# Recognition of a bacterial spermidine N(1)-acetyltransferase by a minibinder

The target is spermidine N(1)-acetyltransferase: MYTIKFIEGEKIYLRPYAESDLDLVQCGKNDPLVRETLFLAFPQTLEQVRAEMNSWSTTRETVLFTICSREKDKPVGQTAFVRIDLVSRAAVFYLALYDSGEWSRGYGGEATRMMIDYGFNILNLNRIQLHVSCENEHAVSAYKKAGYSIEGTLRQAMYHHDRYVDFYVMGILREEYYRRG

The starting binder is: RDRRLDDDERRILNFAAFFLIFFDPKGENAREDFRRAYAIFQRFFDSDDGSRNNPFFRRVRDLFERLYDEIFR

Computed backbone of the complex, before any changes:
Amino acid sequence: MYTIKFIEGEKIYLRPYAESDLDLVQCGKNDPLVRETLFLAFPQTLEQVRAEMNSWSTTRETVLFTICSREKDKPVGQTAFVRIDLVSRAAVFYLALYDSGEWSRGYGGEATRMMIDYGFNILNLNRIQLHVSCENEHAVSAYKKAGYSIEGTLRQAMYHHDRYVDFYVMGILREEYYRRG
Amino acid sequence: RDRRLDDDERRILNFAAFFLIFFDPKGENAREDFRRAYAIFQRFFDSDDGSRNNPFFRRVRDLFERLYDEIFR
């Protein structure tokens, strides 16, 4: 069987979303532990997830990848650019590791770096941004290590566990990326 | 005996989950980074407040214990 590896990294590879990934995505979006990282409040039916994946896979404003472990050759999560603006050459970065059994293998950091490389070198973006809870100090640190800078605070951006939390807007510019080498 | 997570418990769970998503046991400062994160999480479990029986905390604890064995064996 032919395995698609659109972008290969050290520990993971990225490929287009496939229907066979649907169960992983649905299970992850309903998993209480994974939902803590995605701020998901509502149960997700298989049909709701299929519709969302179809929408993301068919719009020109999104590039969606399934993250696969090279060691186990299996899907573990998703990463994407959403709200791609080709006039401004900008996009929003998305990352989710749906299989919590595969956490702590460096996949989150590697996917982040691979998407930065892809965005600037292949898509010719000028700017990549993300949104992260101010309370997630380790995620913020990991994004800073990848080259992102904090640009602002979205006050009370998300309701979670009976209170509102602030989110950072973080961004990285093409000039900053190439200066780092 | 089992009780609902309070806001502080949910925040520490979220902290631990995001640490685990980005953590690389073969990374440059893996042992020190892990030791700091595990100490924070383990202190919470040692508080003797019933969180040890919460299934979400058990899943996170199991992940940390496997990593401990991988890093320090």

All structures and effects on binding described here are computed, not measured.

## The first helix and its neighbours

The first design swaps the binder's Phe18 to Glu, Ile21 to Leu and Asp24 to Gly. Phe18 rests on the target's Thr37, Asn136 and Ala139, Ile21 on its Thr37, Leu97 and Trp103, and Asp24 pairs with its Lys11. These swaps severely impair predicted binding. No reliable complex emerges, perhaps because they trade a ring for a charge and remove a salt bridge.

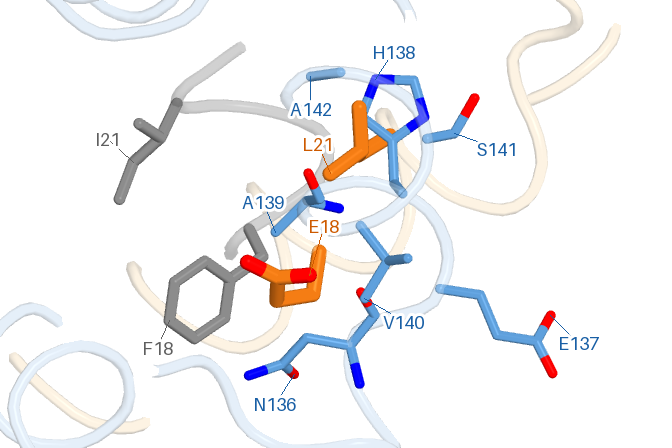
Phe18 to Glu and Ile21 to Leu, overlaid on the earlier pose near target Asn136 and Ala139, with old side chains gray, new ones orange and target residues blue. Dashes in these pictures mark polar contacts in a single prediction; the text follows the consensus of the predictions, so the two can differ.

Next, Arg3, which has no lasting target contact, changes to Asp, and Ala17, which touches the target's Trp103, to Leu. Predicted affinity improves, and this becomes the working design. Leu17 reaches target Leu33, Glu36 and Thr37 as well as Trp103, probably filling space that alanine leaves empty. Asp3 stays clear of the target, though its contribution is not tested separately.

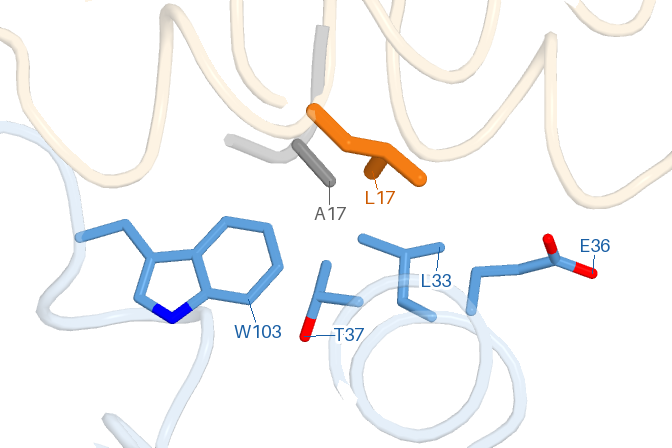
Ala17 to Leu beside target Leu33, Glu36, Thr37 and Trp103.

Arg10 to Gln comes with Asp48 to Ile and Leu63 to Met. Arg10 pairs with the target's Glu135 but lies near its positive Arg163, Asp48 is off the interface, and Leu63 only grazes it. The variant is expected to surpass the working design, and all three swaps are kept. Gln10 hydrogen-bonds to target Glu36, binder Arg11 takes over the bridge to Glu135, and Met63 settles against target Trp103. Less crowding of positive charge and better packing may both help.

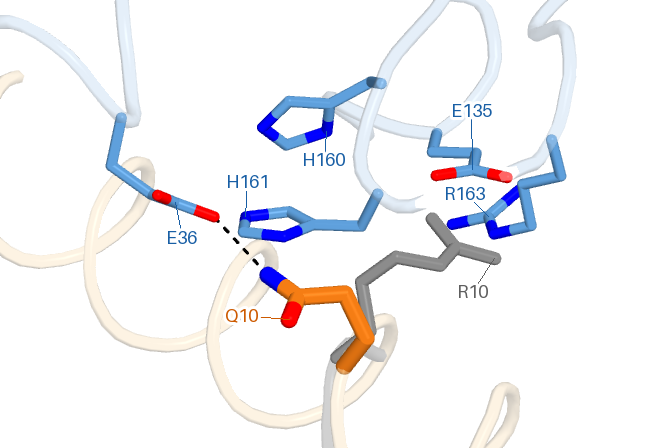
Arg10 to Gln among target Glu36, Glu135, His161 and Arg163.

The following design takes Phe18 to Tyr, Ile21 to Leu and Phe56 to His. The first two touch the target's Thr37, while Phe56, on the third helix, covers its Pro32, Leu33 and Glu36. The binder is predicted to be neither tighter nor weaker, and the working design stands. Tyr18 adds target Glu135 and Leu21 adds Leu97, while His56 loses Glu36. Broadly similar shapes seem to be tolerated.

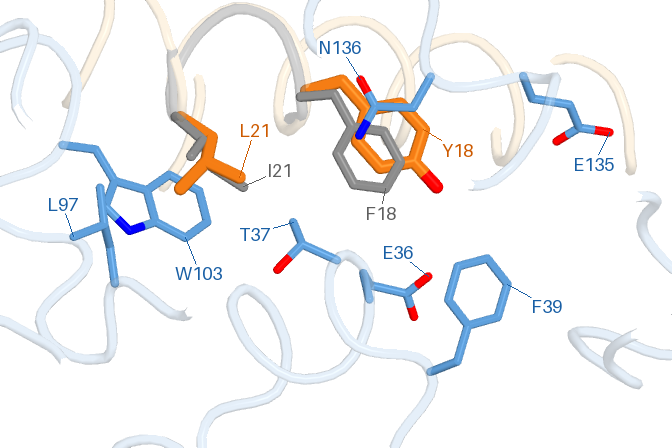
Phe18 to Tyr and Ile21 to Leu near target Thr37, Leu97, Trp103 and Asn136.

## The pocket and the adjoining loop

Asn14 changes to Asp, Phe22 to Trp and Phe56 to Val. Asn14 hardly meets the target, Phe56 lies on its Pro32 patch, and Phe22 occupies a pocket of target Leu95, Gly108, Ala139, Ala142 and Tyr143. The swaps barely alter modelled binding and are not kept. Trp22 gains Gly109 and Thr112 but leaves Leu95 and Ala139, and Val56 retains the ring's partners. Asp14 makes a backbone-mediated hydrogen bond with target Asn136 but approaches acidic Glu36, so gains and losses may cancel.

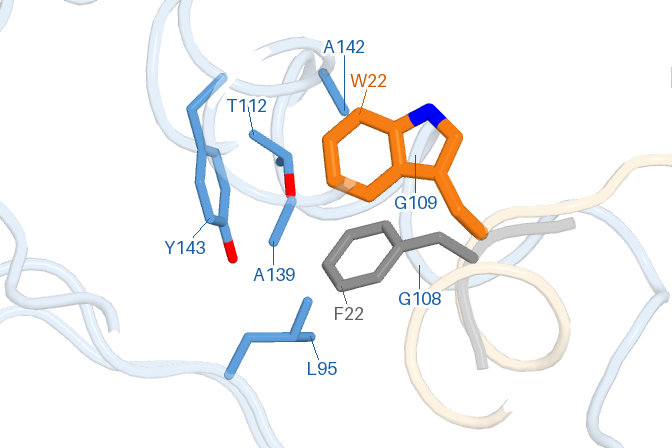
Phe22 to Trp amid target Leu95, Gly108, Ala142 and Tyr143.

Another design swaps Phe19 to Tyr, Leu20 to Asn and Asp24 to Glu. Phe19 leans on the target's His138, Leu20 hydrogen-bonds through its backbone to target Ser104, and Asp24 bridges to target Lys11. Predicted affinity drops sharply, with no dependable placement of the binder. Glutamate preserves the charge, so either reach matters at 24 or the more polar residues at 19 and 20 are costly.

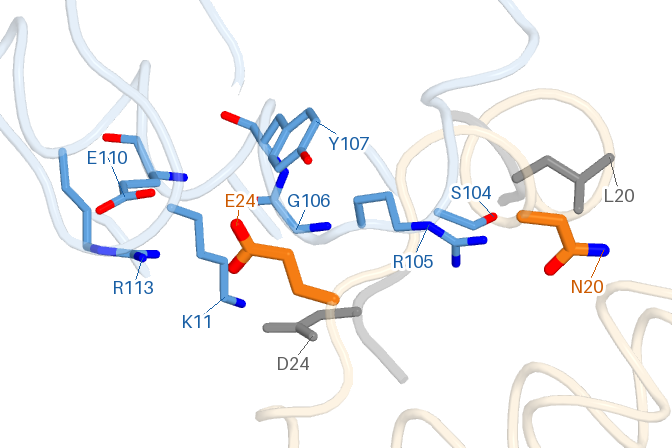
Asp24 to Glu and Leu20 to Asn, overlaid on the earlier pose near target Lys11, Ser104 and Gly106.

Gln10 to Ser and Arg11 to Asn accompany Leu20 to Gln. The old residues engage the target's Glu36, Glu135 and Ser104, respectively. The variant is expected to fall far short of the working design. Ser10 bonds to target Arg163 instead, Asn11 cannot form the salt bridge, and Gln20 keeps the backbone pairing with Ser104 but loses the additional bond to it. The shorter residues at 10 and 11 probably leave the acidic rim poorly matched.

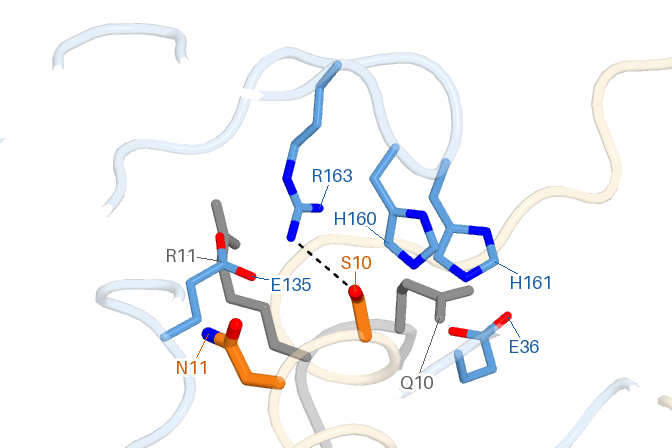
Gln10 to Ser and Arg11 to Asn near target Glu36, Glu135 and Arg163.

Asp24 to Gly now joins Phe56 to Tyr and Leu67 to Ile, altering residues that meet the target's Lys11, Pro32 and Ser104, respectively. The binder becomes much weaker in the prediction and finds no convincing position. Loss of the Lys11 bridge is a plausible cause, shared with the first design, though the third-helix swaps may contribute.

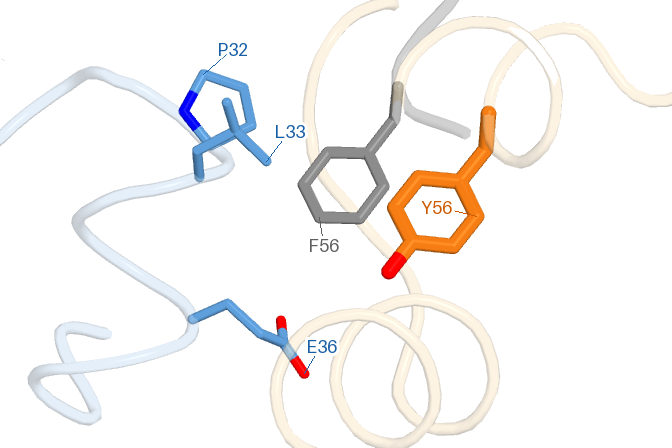
Phe56 to Tyr, overlaid on the earlier pose beside target Pro32, Leu33 and Glu36.

Asn14 to Asp, at the interface edge, and Phe22 to Trp, in the target pocket, are then tried alone. They leave predicted binding essentially unchanged and are not carried forward. Trp22 again shifts toward target Gly109 and Thr112, while Asp14 sits near the like-charged Glu36 and Glu135. The matching outcomes suggest that the earlier Phe56 to Val makes little difference.

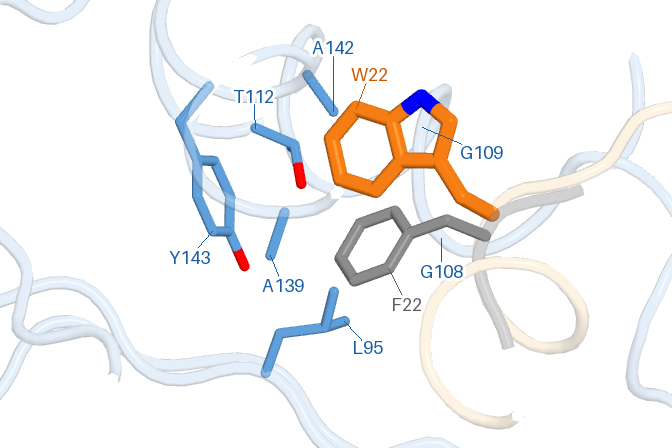
Phe22 to Trp near target Gly109, Thr112, Ala142 and Tyr143.

## The end of the first helix

Phe18 and Phe19 both change to Glu, and Leu20 to Phe. The rings touch the target's Thr37, Asn136 and His138, and Leu20 adjoins its Ser104. Predicted affinity weakens drastically, and no credible complex forms. Adjacent carboxylates are probably costly to strip of water on a surface that these rings otherwise cover.

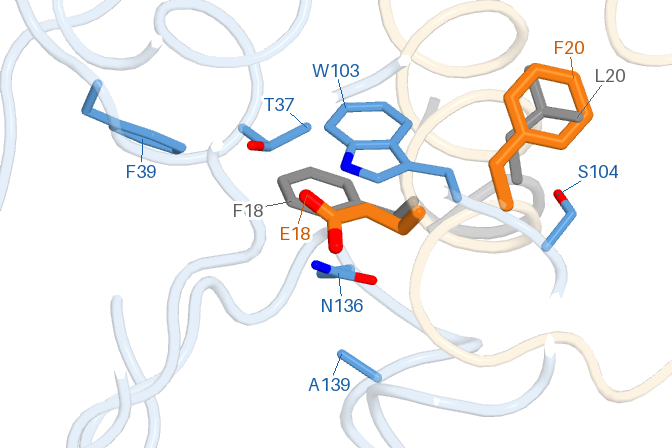
Phe18 to Glu and Leu20 to Phe near target Thr37, Trp103, Ser104 and Asn136.

Phe15 to Met, Leu20 to Phe and Phe22 to Leu alter the residues at the target's His138, Ser104 and pocket. This variant is expected to trail the working design by a wide margin. Met15 moves to target Asn136, and Phe20 keeps its backbone bonds while touching Trp103. Leu22 retains only Gly108 and Ala139, suggesting an underfilled pocket.

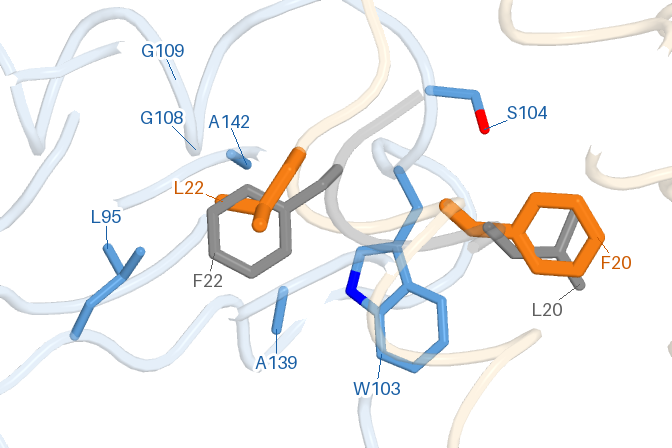
Phe22 to Leu and Leu20 to Phe near target Trp103, Ser104, Gly108 and Ala139.

The next design takes the marginal Asn14 to Arg, Phe15 (on target His138) to Thr, and Asp24 (paired with target Lys11) to Tyr. The modelled binder becomes far weaker, without a trustworthy bound arrangement. The missing aspartate is again a suspect, although threonine also favors helices less than phenylalanine does.

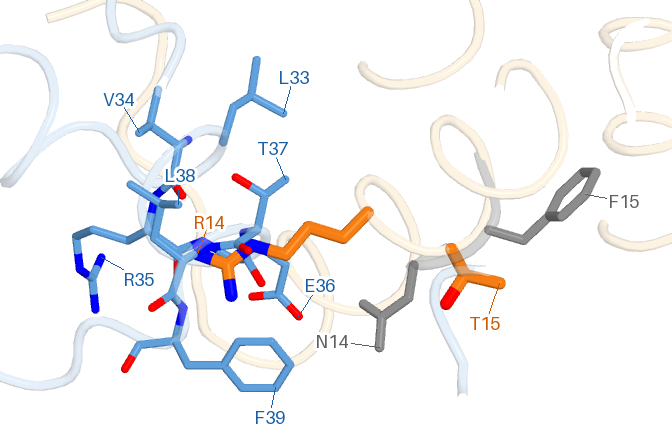
Asn14 to Arg and Phe15 to Thr, overlaid on the earlier pose near target Glu36 and Thr37.

## The third helix and the central contacts

Ile21, against the target's Thr37 and Trp103, changes to Leu, and Arg59 to Glu. Arg59 forms a salt bridge with target Asp31 and a hydrogen bond with Ser100. The pair impairs predicted binding. Leu21 adds target Leu97, but Glu59 loses both polar links and only touches Leu33. Since Leu21 also appears in a neutral design, charge reversal is the likelier cause.

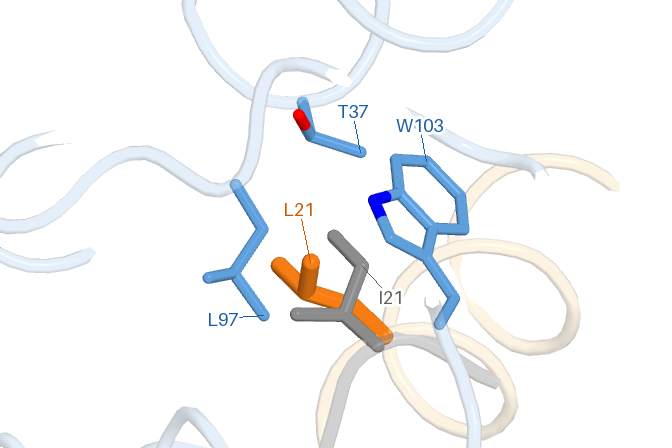
Ile21 to Leu beside target Thr37, Leu97 and Trp103.

Phe22 to Leu, Phe23 to Ser and Arg59 to Leu follow. Phe22 fills the pocket, Phe23 touches the target's Ser104 and pairs with the backbone of Arg105 and Gly106, and Arg59 holds target Asp31. Computed affinity falls steeply, leaving no well-defined complex. Losing aromatic packing and a salt bridge together is probably too much.

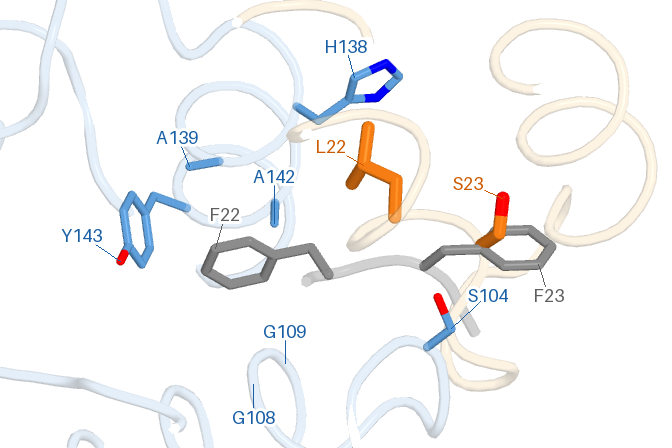
Phe22 to Leu and Phe23 to Ser, overlaid on the earlier pose near target Ser104, Gly108 and Tyr143.

Phe18 changes to Asn and Ile21 to Val, both beside the target's Thr37, while Phe22 in the pocket changes to Trp. The variant is expected to outdo the working design and replaces it. Asn18 hydrogen-bonds to target Asn136, and Val21 keeps Thr37 and Trp103. Trp22 now retains all of phenylalanine's partners and adds Gly109 and His138. Smaller neighbours may let the large ring seat more fully than in the earlier tryptophan designs.

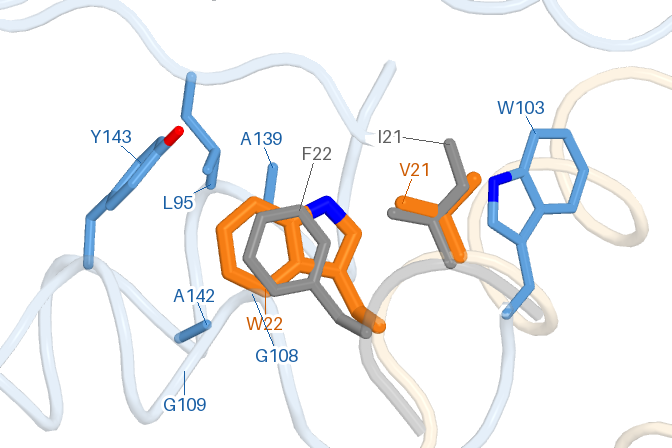
Phe22 to Trp and Ile21 to Val near target Leu95, Trp103, Ala139 and Tyr143.

## Around the target's His138

Ile12 to Val and Asp49 to Pro, both off the interface, accompany Phe15 to Asp, which replaces a ring lying on the target's His138. The binder is predicted to become tighter, and all three are kept. Asp15 hydrogen-bonds to His138, despite the nearby negative charge of target Glu137. That bond may help, as may a loop stiffened by proline, but the contacts do not settle the cause.

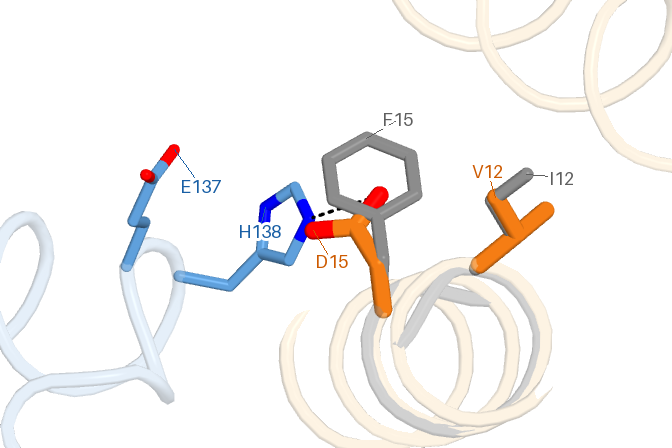
Phe15 to Asp and Ile12 to Val, with target Glu137 and His138.

Phe19 changes to Asn, Trp22 to Tyr and Phe56 to Ile, at the target's His138, pocket and Pro32 patch, respectively. These swaps greatly impair predicted binding. Asn19 still touches His138, and Ile56 loses target Glu36. Tyr22 hydrogen-bonds to target Tyr143 but gives up Leu95, Gly109 and His138, so a polar bond apparently fails to repay the lost packing.

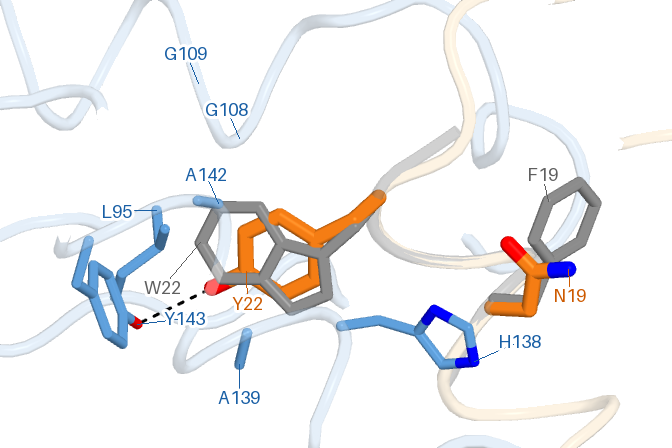
Trp22 to Tyr and Phe19 to Asn near target Leu95, His138 and Tyr143.

## What the target asks of a binder

The best design overall is the one that introduces Val12, Asp15 and Pro49, and it is predicted to bind far better than the start: RDDRLDDDEQRVLNDALNFLVWFDPKGENAREDFRRAYAIFQRFFDSIPGSRNNPFFRRVRDMFERLYDEIFR

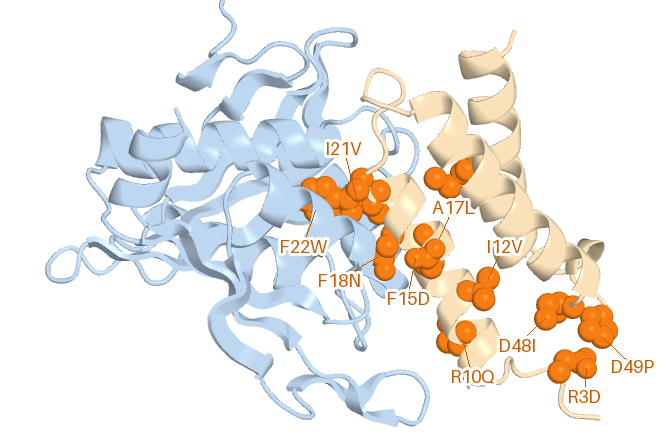
The final complex, with the target pale blue, the binder pale orange and side chains that differ from the start as orange spheres.

The predictions favor a large, mostly nonpolar ring at binder position 22, best as Trp alongside Asn18 and Val21. Leu17 and Met63 supply nonpolar packing around the target's Leu33 and Trp103, while position 56 tolerates Phe, His or Val. Phe19 covers target His138, and the backbones of Leu20 and Phe23 fasten to the target loop from Ser104 to Gly106.

Around this core, the predictions favor matched polar partners: binder Asp24 with target Lys11, Arg59 with Asp31, Arg11 with Glu135, Gln10 with Glu36 and Asp15 with His138. They disfavor Leu or Tyr at 22, Glu at 18, loss of Arg59, and every replacement tried at 19, 20 and 24, although each of these is seen only in combination with other swaps.